# Side Chains at a Carrier Domain Surface: Working Through a Nanobody Interface

The target is a carrier domain-containing protein from Bacteria.

Target sequence: MTSTEHEKTQRDEQARAAISELLARIAPGNDLDAIPPDADLRTELDLDSMDFLGFVVGLDDKVGVAVPEEDYPKLTTMRGAVEYVASHLPGPR

Starting nanobody, the first reference: QVQLVESVGGLVQPGDSLRLSCAASGPNLRILAMAWFRQVPGKEREFVSHILADFWEKYADSVEGRFTISRDSAKRTVYLQMNTLAPEDTAAYYCAARLFDLEGKRPLRENYSWGQGTLVTVSS

Folding the sequences together gives this model.
């Protein structure tokens, strides 16, 4: 694994952990690992609009990723959310 | 303090249309998410519609095709266009919204804001 691949893997792991922790709080009792990566989280977790917004706002609170509204469609799947968050994580100081 | 101000409802006849609005007072903000609920006397409050940004609109089965939710270009007012009204649409209508800065990135408040409700009566 190259240094760049190692960093991407760590960012992906950090992103998935933050996303999973937030979604488990918002929609408890769901097996997030069983959700297909491209399935719509809103349907899979029975989210209403305030749940989804709580998820997006929570990303800023948890890992410092502030999502502008035009990017919300990118966060409707686990794959999209992980890719988005991993690519926007704050860099090292 | 920022307030959500709902339009005055009304008394209408079956088949009429009515447009409700919910507007945020105050400068330098936008509505990012809005939900409309209604409560028929003696019944539990029920979901009517929601809009999140410009990407997610949803309607209850009972109003789909008749009601339309929209947001103005300044993103400070959300509308509920209610067409083909029937007596069963008689209810108190409530809005709830999350208010953000002009870029839509940071909430102005931790809590959602609610309107006071407005009565819509469709006579029989």
């Amino acid at each position: 694994m190259t240094s760049t691949e190692h960093e991407k893997t760590q960012r992906d792991e950090q992103a998935r952990a933050a996303i999973s922790e937030l979604l488990a709080r918002i929609a408890p009792g769901n097996d997030l690992d069983a959700i297909p990566p491209d399935a719509d989280l809103r349907t899979e977790l029975d989210l209403d609009s305030m749940d989804f917004l709580g998820f997006v706002v929570g990303l800023d609170d948890k890992v410092g990723v502030a999502v502008p509204e035009e990017d919300y469609p990118k966060l409707t799947t686990m794959r999209g959310a992980v890719e988005y968050v991993a690519s926007h994580l704050p860099g090292p100081r | 303090q920022v307030q959500l101000v709902e339009s005055v409802g009304g008394l209408v006849q079956p088949g009429d249309s009515l447009r409700l609005s919910c507007a945020a007072s105050g400068p330098n903000l936008r509505i990012l998410a809005m939900a409309w609920f209604r409560q028929v006397p003696g019944k539990e409050r029920e979901f009517v519609s929601h809009i999140l940004a410009d990407f997610w609109e949803k309607y209850a089965d009972s109003v789909e095709g008749r009601f339309t939710i929209s947001r103005d270009s300044a993103k400070r007012t959300v509308y509920l266009q209610m067409n083909t009204l029937a007596p069963e649409d008689t209810a108190a209508y409530y809005c709830a919204a999350r208010l953000f800065d002009l870029e839509g990135k940071r909430p102005l408040r931790e809590n959602y804001s609610w309107g006071q409700g407005t009565l819509v009566t469709v006579s029989s």

Every structure and every binding outcome described here is computed, and none has been measured in the laboratory.

## 1. W to Y at position 56

What happens when the tryptophan at position 56 of the binder, counting straight along the chain, becomes a tyrosine?

Predicted affinity decreases, so the starting design remains the reference. Position 56 lies in CDR2, where W56 packs against a broad patch of the target: R42, L47, D48, S49 and F52. Tyrosine is also aromatic, but it is smaller and carries a hydroxyl group. The model does not place Y56 with confidence, so its new contacts cannot be read. A likely reason for the loss is that the smaller ring covers less of this wide patch.

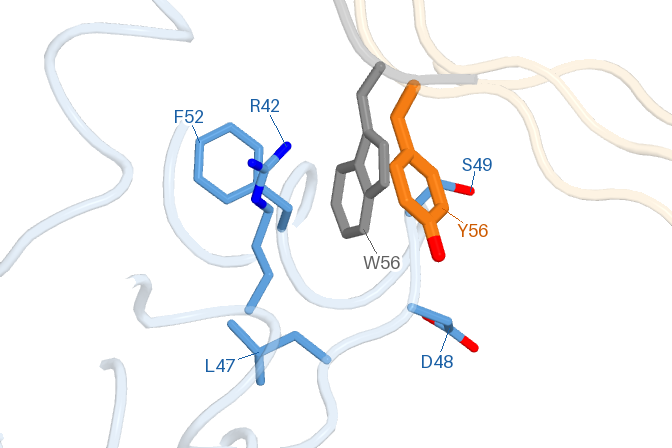
W to Y at position 56, with the old side chain in gray, the new one in orange and target residues R42, L47, D48, S49 and F52 in blue. In every panel, a dashed line is a polar contact in that particular model; the text counts only contacts that most of the models share.

## 2. A to K at position 53 with R to F at position 98

Can a lysine at position 53 in CDR2 and a phenylalanine at position 98 in CDR3 improve the interface together?

This candidate is predicted to bind more weakly, and the reference stays as it was. In the reference, the small A53 packs on target E69, while R98 lies against target L53. On paper both changes look reasonable: lysine brings a positive charge towards an acid, and phenylalanine offers a greasy ring to a leucine. Neither new side chain is positioned reliably in the model, however. Perhaps the long lysine is too bulky for the space alanine occupies, but the two changes came together and the fault cannot be assigned to either.

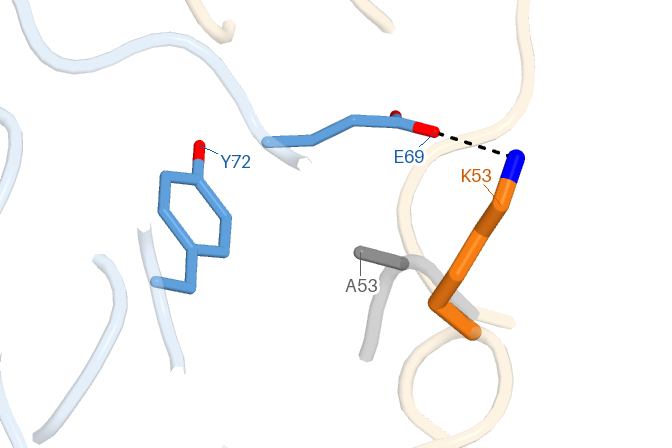
A to K at position 53, drawn with target residues E69 and Y72.

## 3. L to P at position 52

How does the interface respond to a proline in place of the leucine at position 52?

The modelled interface deteriorates sharply, and the candidate is set aside. L52 sits in CDR2 and packs on target F52, L53 and Y72, a largely hydrophobic group. Proline is hydrophobic too, but its side chain is tied back to its own backbone, which makes it shorter and more rigid. The prediction gives no dependable position for P52. The probable cause is that proline cannot reach or flex as leucine does, and it may also disturb the loop.

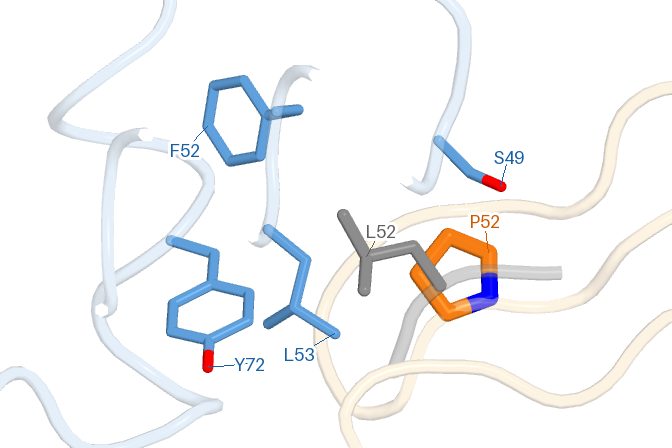
L to P at position 52, laid onto the earlier design's pose, with target residues S49, F52, L53 and Y72.

## 4. D to I at position 54 with F to Y at position 55

Position 54 holds an acid and position 55 an aromatic ring, both in CDR2. What if they become isoleucine and tyrosine?

The pair is computed to be strongly unfavorable, and the reference does not move. D54 of the binder lies near target E69, and two negative charges side by side should repel, so removing one might have been expected to help. F55 packs on target F52, Y72, P73 and T76, and tyrosine would add a polar hydroxyl to that mostly nonpolar contact. Neither replacement has a trustworthy placement. The hydroxyl may be poorly tolerated, but with both positions altered at once, the source of the loss stays open.

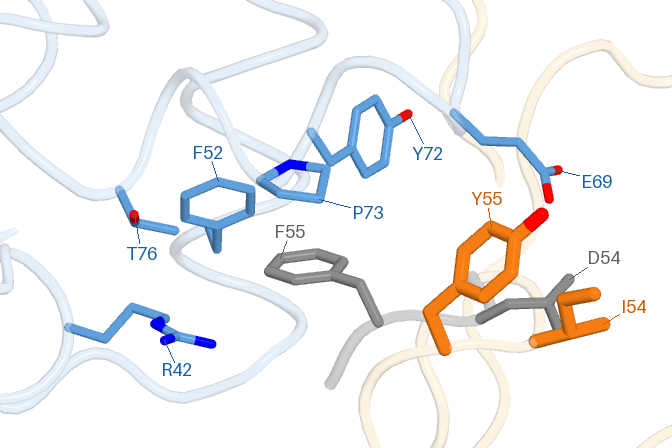
D to I at position 54 and F to Y at position 55, laid onto the earlier design's pose, with target residues R42, F52, E69, Y72, P73 and T76.

## 5. L to G at position 32 with L to I at position 52

Two leucines change here, one in CDR1 to glycine and one in CDR2 to isoleucine. Does the binder keep its hold?

Predicted affinity decreases, and the starting design is still the one to beat. L32 packs on target E69 and Y72, and glycine has no side chain with which to replace that contact. L52 packs on target F52, L53 and Y72; isoleucine is equally hydrophobic but branches closer to the backbone. The model is unsure where either new residue sits. Lost contact at position 32 is a plausible contributor, though the pairing hides how much each change matters.

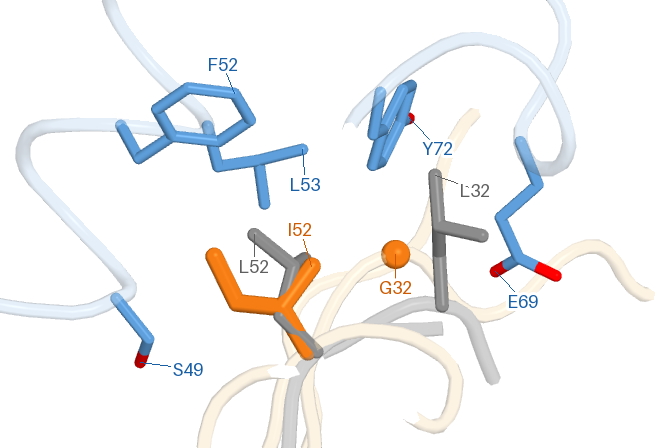
L to G at position 32 and L to I at position 52, drawn with target residues S49, F52, L53, E69 and Y72.

## 6. L to N at position 32

What does a polar asparagine do at position 32 in CDR1?

It is predicted to bind more tightly, and this candidate becomes the new reference. L32 had packed on target E69 and Y72. N32 instead makes a hydrogen bond to Y72, and elsewhere R106 of the binder now packs on target A66. Leucine can offer only hydrophobic contact to this pair of residues, both of which carry polar groups. Asparagine can hydrogen bond, which is the likely source of the gain.

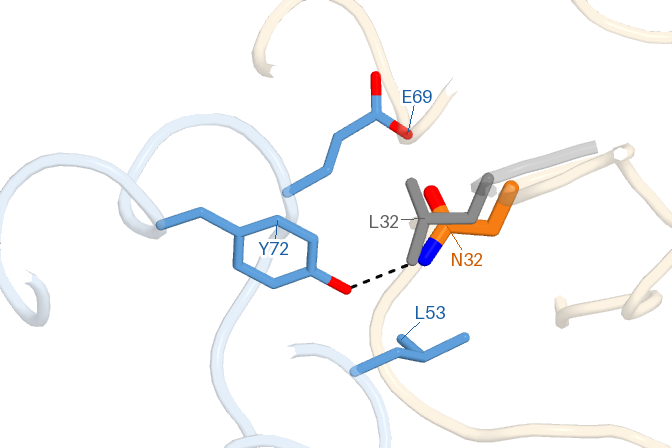
L to N at position 32, drawn with target residues L53, E69 and Y72.

## 7. P to V at position 107 with Y to R at position 112

Both of these changes fall in CDR3. Can valine at position 107 and arginine at position 112 serve the interface?

The modelled interface deteriorates markedly, so the N32 design remains the reference. P107 had packed on target V57, and Y112 on target M50. Valine keeps the hydrophobic character at 107, whereas arginine brings a full positive charge towards a nonpolar methionine. No reliable position emerges for either side chain. The charge at 112 is a reasonable suspect, but this candidate cannot separate it from the loss of proline.

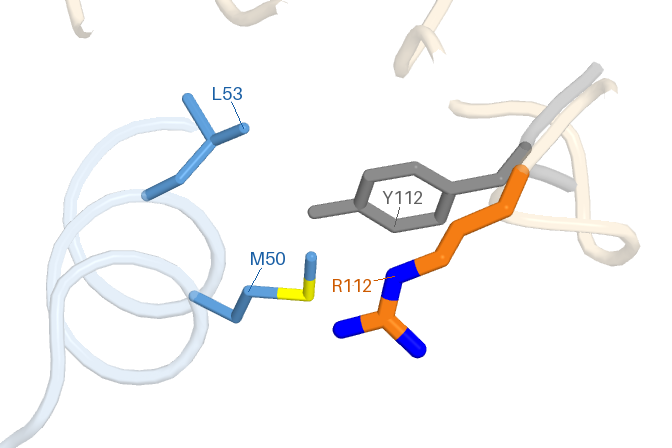
Y to R at position 112, laid onto the earlier design's pose, with target residues M50 and L53.

## 8. L to F at position 52

Would a larger, aromatic side chain suit position 52 in CDR2?

No: predicted affinity decreases by a large margin, and the reference is unchanged. L52 now packs on target S49, L53 and Y72. Phenylalanine is hydrophobic and could in principle stack with aromatic neighbours, yet the model finds no settled place for it. The simplest inference is one of size, with the flat ring too large for the space leucine fills.

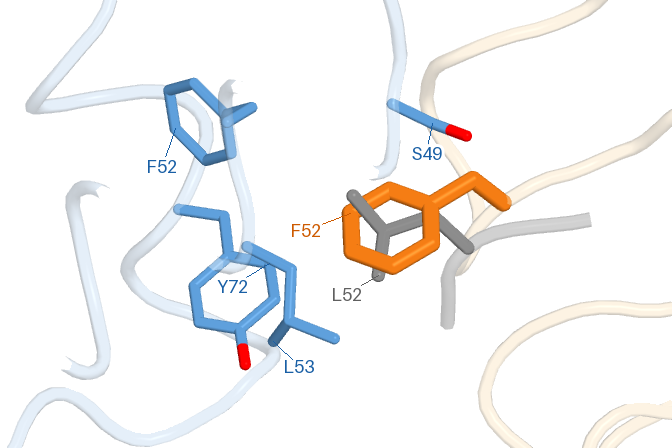
L to F at position 52, drawn with target residues S49, F52, L53 and Y72.

## 9. A to D at position 53 with R to L at position 98

How does the reference fare with an aspartate at position 53 in CDR2 and a leucine at position 98 in CDR3?

The candidate is computed to be highly unfavorable and is not carried forward. A53 had packed on target E69 and Y72; D53 still touches E69, but now as one negative charge beside another, and its contact with Y72 is gone. L98 packs on target M50 and L53, where R98 reached only L53. New contacts appear elsewhere too, including a salt bridge from binder R106 to target D61, while the one from binder R71 to target E69 disappears. Repulsion at E69 probably contributes, though the pair cannot be disentangled.

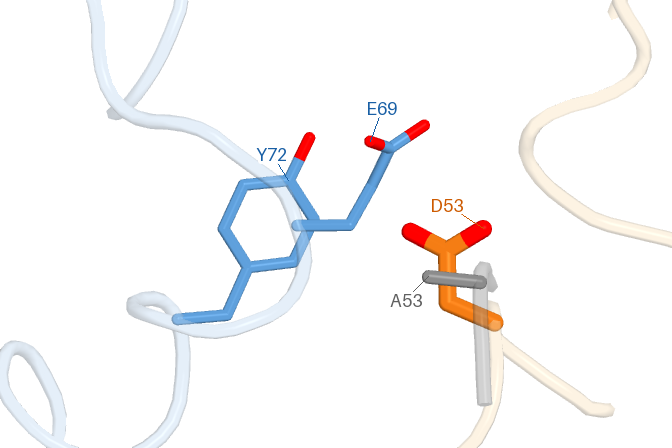
A to D at position 53, drawn with target residues E69 and Y72.

## 10. A to L at position 53

What if position 53 receives a larger hydrophobic side chain, with nothing else altered?

Predicted affinity decreases greatly, and the reference holds. The alanine here packs on target E69 and Y72. Leucine has more surface to offer, but its position in the model is not dependable. Since this is the only change, the loss belongs to position 53 itself. Bulk is the likely problem: the space beside E69 and Y72 seems to suit a small side chain.

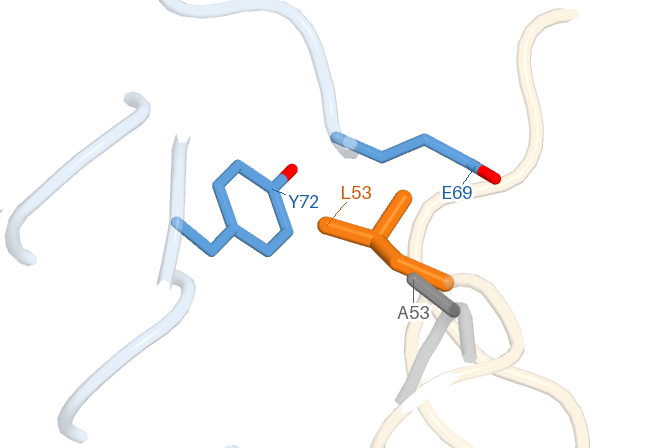
A to L at position 53, laid onto the earlier design's pose, with target residues E69 and Y72.

## 11. W to M at position 56

Can a flexible methionine stand in for the tryptophan at position 56 in CDR2?

In this reference, the candidate is predicted to bind much more weakly, and W56 is kept. The tryptophan packs on target R42, D48, S49 and F52. Methionine is hydrophobic and bendable but has far less surface and no aromatic ring, and the model does not settle on a place for it. Lost coverage of the patch is the natural inference, at least with the surroundings as they are here.

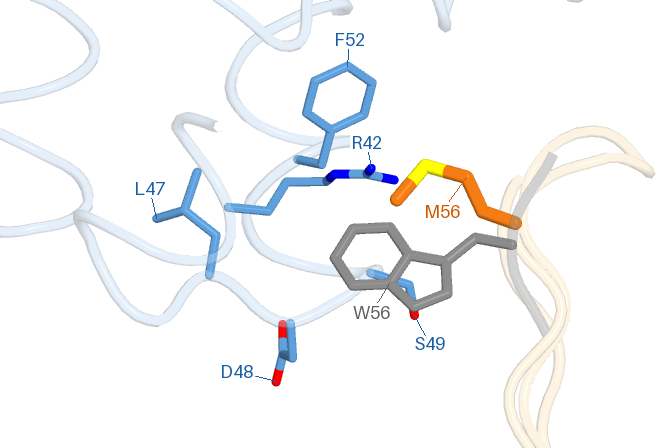
W to M at position 56, drawn with target residues R42, L47, D48, S49 and F52.

## 12. F to W at position 55

Does position 55 in CDR2 accept a bigger aromatic ring?

Predicted affinity stays about the same, so the reference is retained. F55 packs on target R42, F52, Y72, P73 and T76, and W55 touches exactly the same five residues. The one recorded loss is next door, where A53 no longer packs on Y72. Both side chains are large, aromatic and mainly hydrophobic, which probably explains why one can replace the other at little cost.

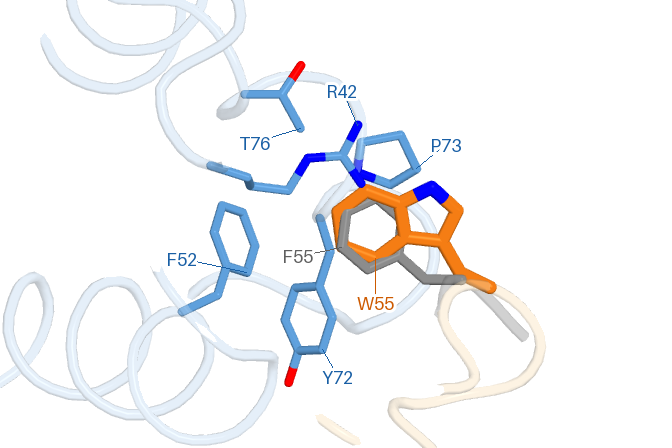
F to W at position 55, drawn with target residues R42, F52, Y72, P73 and T76.

## 13. K to D at position 58

What follows from reversing the charge at position 58, towards the end of CDR2?

The change is computed to be favorable, and the design carrying both N32 and D58 becomes the reference. K58 had no lasting contact with the target. D58 forms hydrogen bonds to S49, both to its side chain and to its backbone. Two packing contacts are lost elsewhere, L52 with target S49 and F100 with target V57, yet the prediction still improves. A short side chain able to hydrogen bond with S49 seems to be worth more here than a long one that finds no partner.

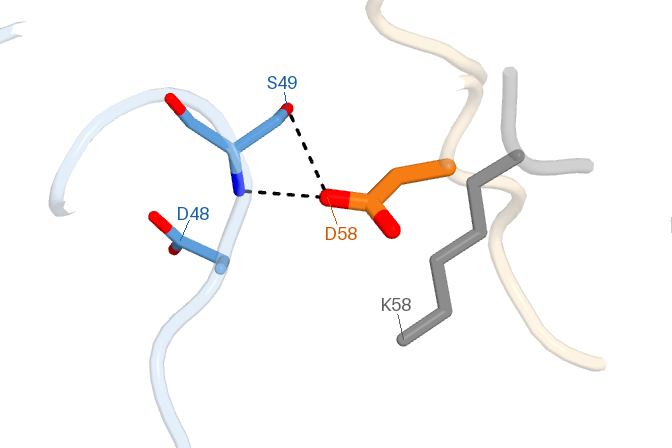
K to D at position 58, drawn with target residues D48 and S49.

## 14. R to K at position 106

Is arginine at position 106 in CDR3 replaceable by the other long, positively charged residue?

Largely, yes: the predicted affinity is essentially unchanged, and the reference keeps R106. The arginine forms a salt bridge with target D60 and packs on D60 and A66. K106 keeps the salt bridge and the packing on A66. Retaining the positive charge opposite an acid is the likely reason so little changes.

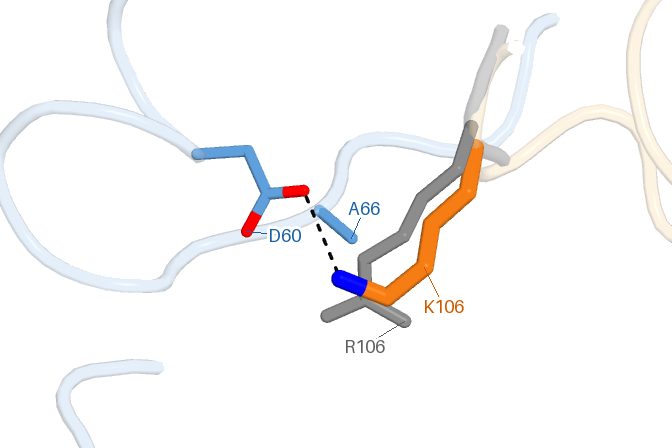
R to K at position 106, drawn with target residues D60 and A66.

## 15. Y to I at position 112

Near the end of CDR3, does a branched aliphatic residue work as well as tyrosine?

The modelled interface deteriorates badly, and Y112 stays. This is surprising at first sight, because Y112 makes only slight contact with target M50 and L53 in the reference. I112 has no lasting contact at all. Two interactions with target E69 also vanish: the salt bridge from binder K75 and a backbone-to-backbone hydrogen bond from binder G104. How a change at 112 leads to those losses is not clear from the contacts, so the size of the effect is only partly explained.

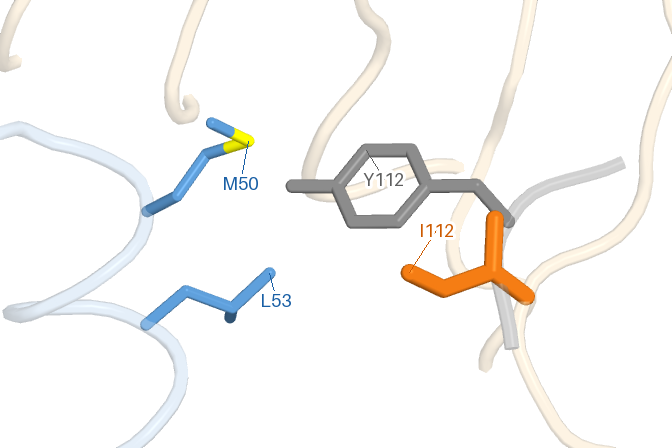
Y to I at position 112, drawn with target residues M50 and L53.

## 16. R to N at position 106

What if position 106 remains polar but gives up its charge?

This candidate is predicted to bind far more weakly, and R106 is kept. Arginine's salt bridge with target D60 is gone, and the shorter N106 only grazes D60 and A66. Asparagine is neutral, so it cannot form a salt bridge. Losing both charge and reach is the probable cause.

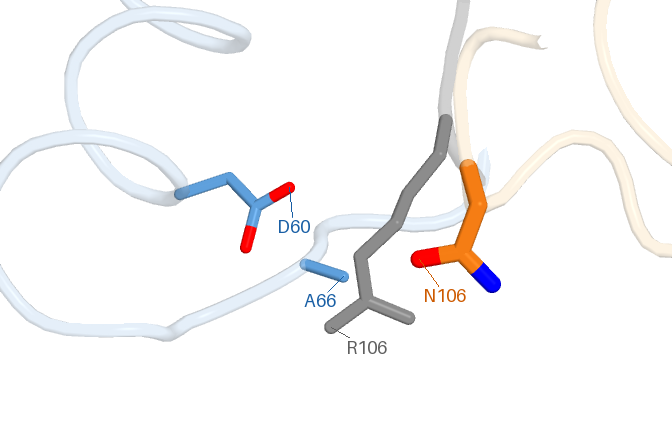
R to N at position 106, drawn with target residues D60 and A66.

## 17. W to M at position 56 with G to E at position 104

Methionine returns at position 56, now alongside D58 and paired with a glutamate at position 104 in CDR3. How does the combination perform?

The pair is predicted to bind more tightly, and it becomes the reference, with N32 and D58 still in place. M56 packs on target R42, D48, S49 and F52, giving up only the tryptophan's contact with L47. E104 has no lasting contact with the target, and the backbone hydrogen bond from G104 to E69 is lost, as is the salt bridge from binder R30 to E69. In return, D58 packs on target D48 and S49, and Y112 packs on L53. The contacts do not show clearly why the balance is favorable. Methionine lost badly before D58 was present, so its surroundings may matter, but nothing here separates that effect from the glutamate's.

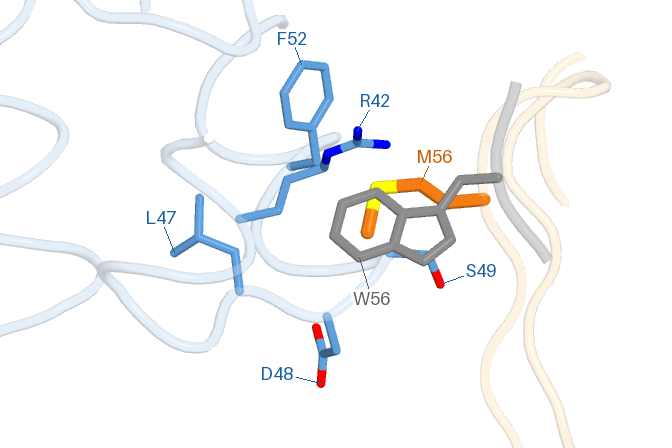
W to M at position 56, drawn with target residues R42, L47, D48, S49 and F52.

## 18. N to L at position 32 with Y to F at position 112

Can the binder do without the polar groups of N32 in CDR1 and Y112 in CDR3?

Predicted affinity decreases heavily, and the reference is unaltered. N32 had hydrogen bonded to target E69 and Y72; L32 cannot do so, and merely brushes L53 and Y72. Y112 had packed on target L53, while F112 makes only light contact with M50. The lost hydrogen bonds at 32 offer a sensible partial explanation, but the share owed to each change is unknown.

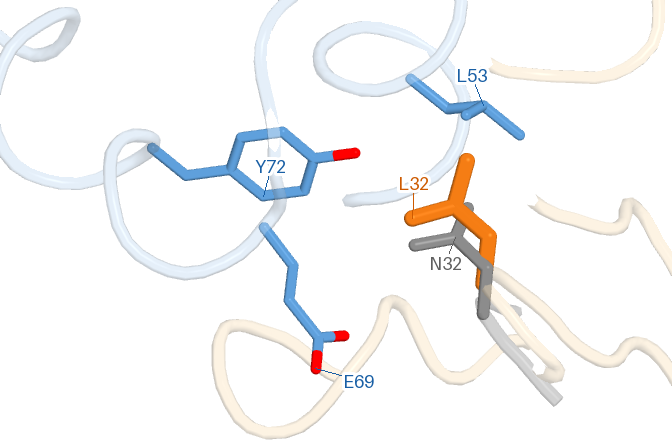
N to L at position 32, drawn with target residues L53, E69 and Y72.

## 19. N to L at position 32 with A to G at position 53

What if leucine at position 32 is joined by glycine, the smallest residue, at position 53 in CDR2?

The combination is computed to be very unfavorable, leaving the reference in place. L32 packs on target L53 and Y72 but loses the hydrogen bonds that N32 made to E69 and Y72. G53 only skims E69, where A53 had packed on both E69 and Y72. Binder R30 gains a salt bridge with E69 and the backbone of D54 a hydrogen bond to it, but K75 loses its salt bridge there. Less polar pairing and less packing both fit the result, with no way to divide the blame.

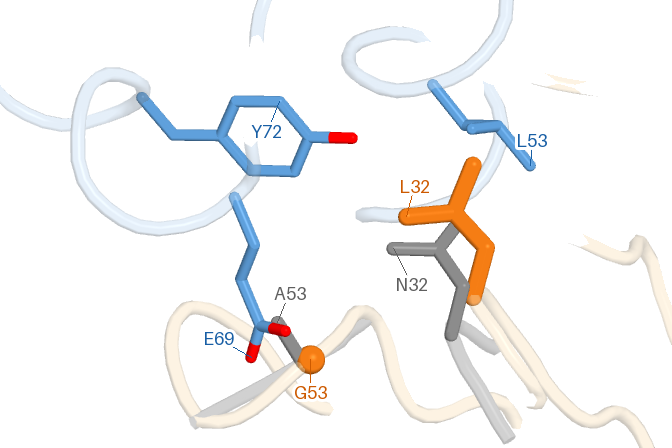
N to L at position 32 and A to G at position 53, drawn with target residues L53, E69 and Y72.

## The design that leads

The best design overall is the one that introduced M56 and E104, on top of N32 and D58. Its predicted affinity is much higher than that of the starting nanobody, and its modelled interface is confident.

Final sequence: QVQLVESVGGLVQPGDSLRLSCAASGPNLRINAMAWFRQVPGKEREFVSHILADFMEDYADSVEGRFTISRDSAKRTVYLQMNTLAPEDTAAYYCAARLFDLEEKRPLRENYSWGQGTLVTVSS

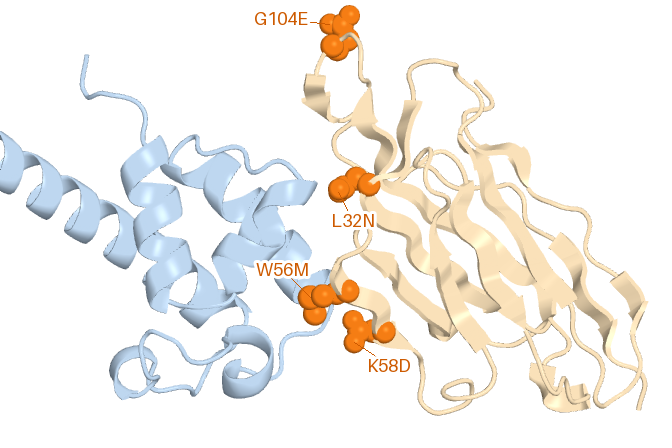
The whole final complex, with the target in pale blue, the binder in pale orange and the side chains that differ from the start as orange spheres.

## What this target wants from a binder

The predictions favor a CDR2 that combines hydrophobic packing with well-placed polar groups. At position 52, leucine packs on target F52, L53 and Y72; proline and phenylalanine each lose heavily, and isoleucine appears only in a losing pair. Position 55 favors a large aromatic side chain, with phenylalanine and tryptophan nearly equal. Position 53 favors alanine: leucine alone is much worse, and lysine, aspartate and glycine all belong to losing pairs.

Position 56 depends on context. Tryptophan outperforms tyrosine and methionine in the earlier designs, yet methionine is part of the best one, beside D58 and E104. Treat that as a combination that works in the model, not as a general preference for methionine.

Polar contacts need matching partners. Asparagine at 32 can hydrogen bond with E69 and Y72, and aspartate at 58 with S49, even with target D48 close by. Around the acidic E69, the positive charges of binder R71 and K75 are worth keeping, and another acid is a risk. Position 106 favors a long, positively charged side chain that can reach D60; neutral asparagine does poorly.

In CDR3, tyrosine at 112 is best left alone. Isoleucine is much worse by itself, and arginine and phenylalanine occur only in losing pairs, though the modest contacts of Y112 do not fully explain its importance. At 98, arginine packs on L53, and its two replacements were tested only alongside changes at 53, so its own contribution remains uncertain.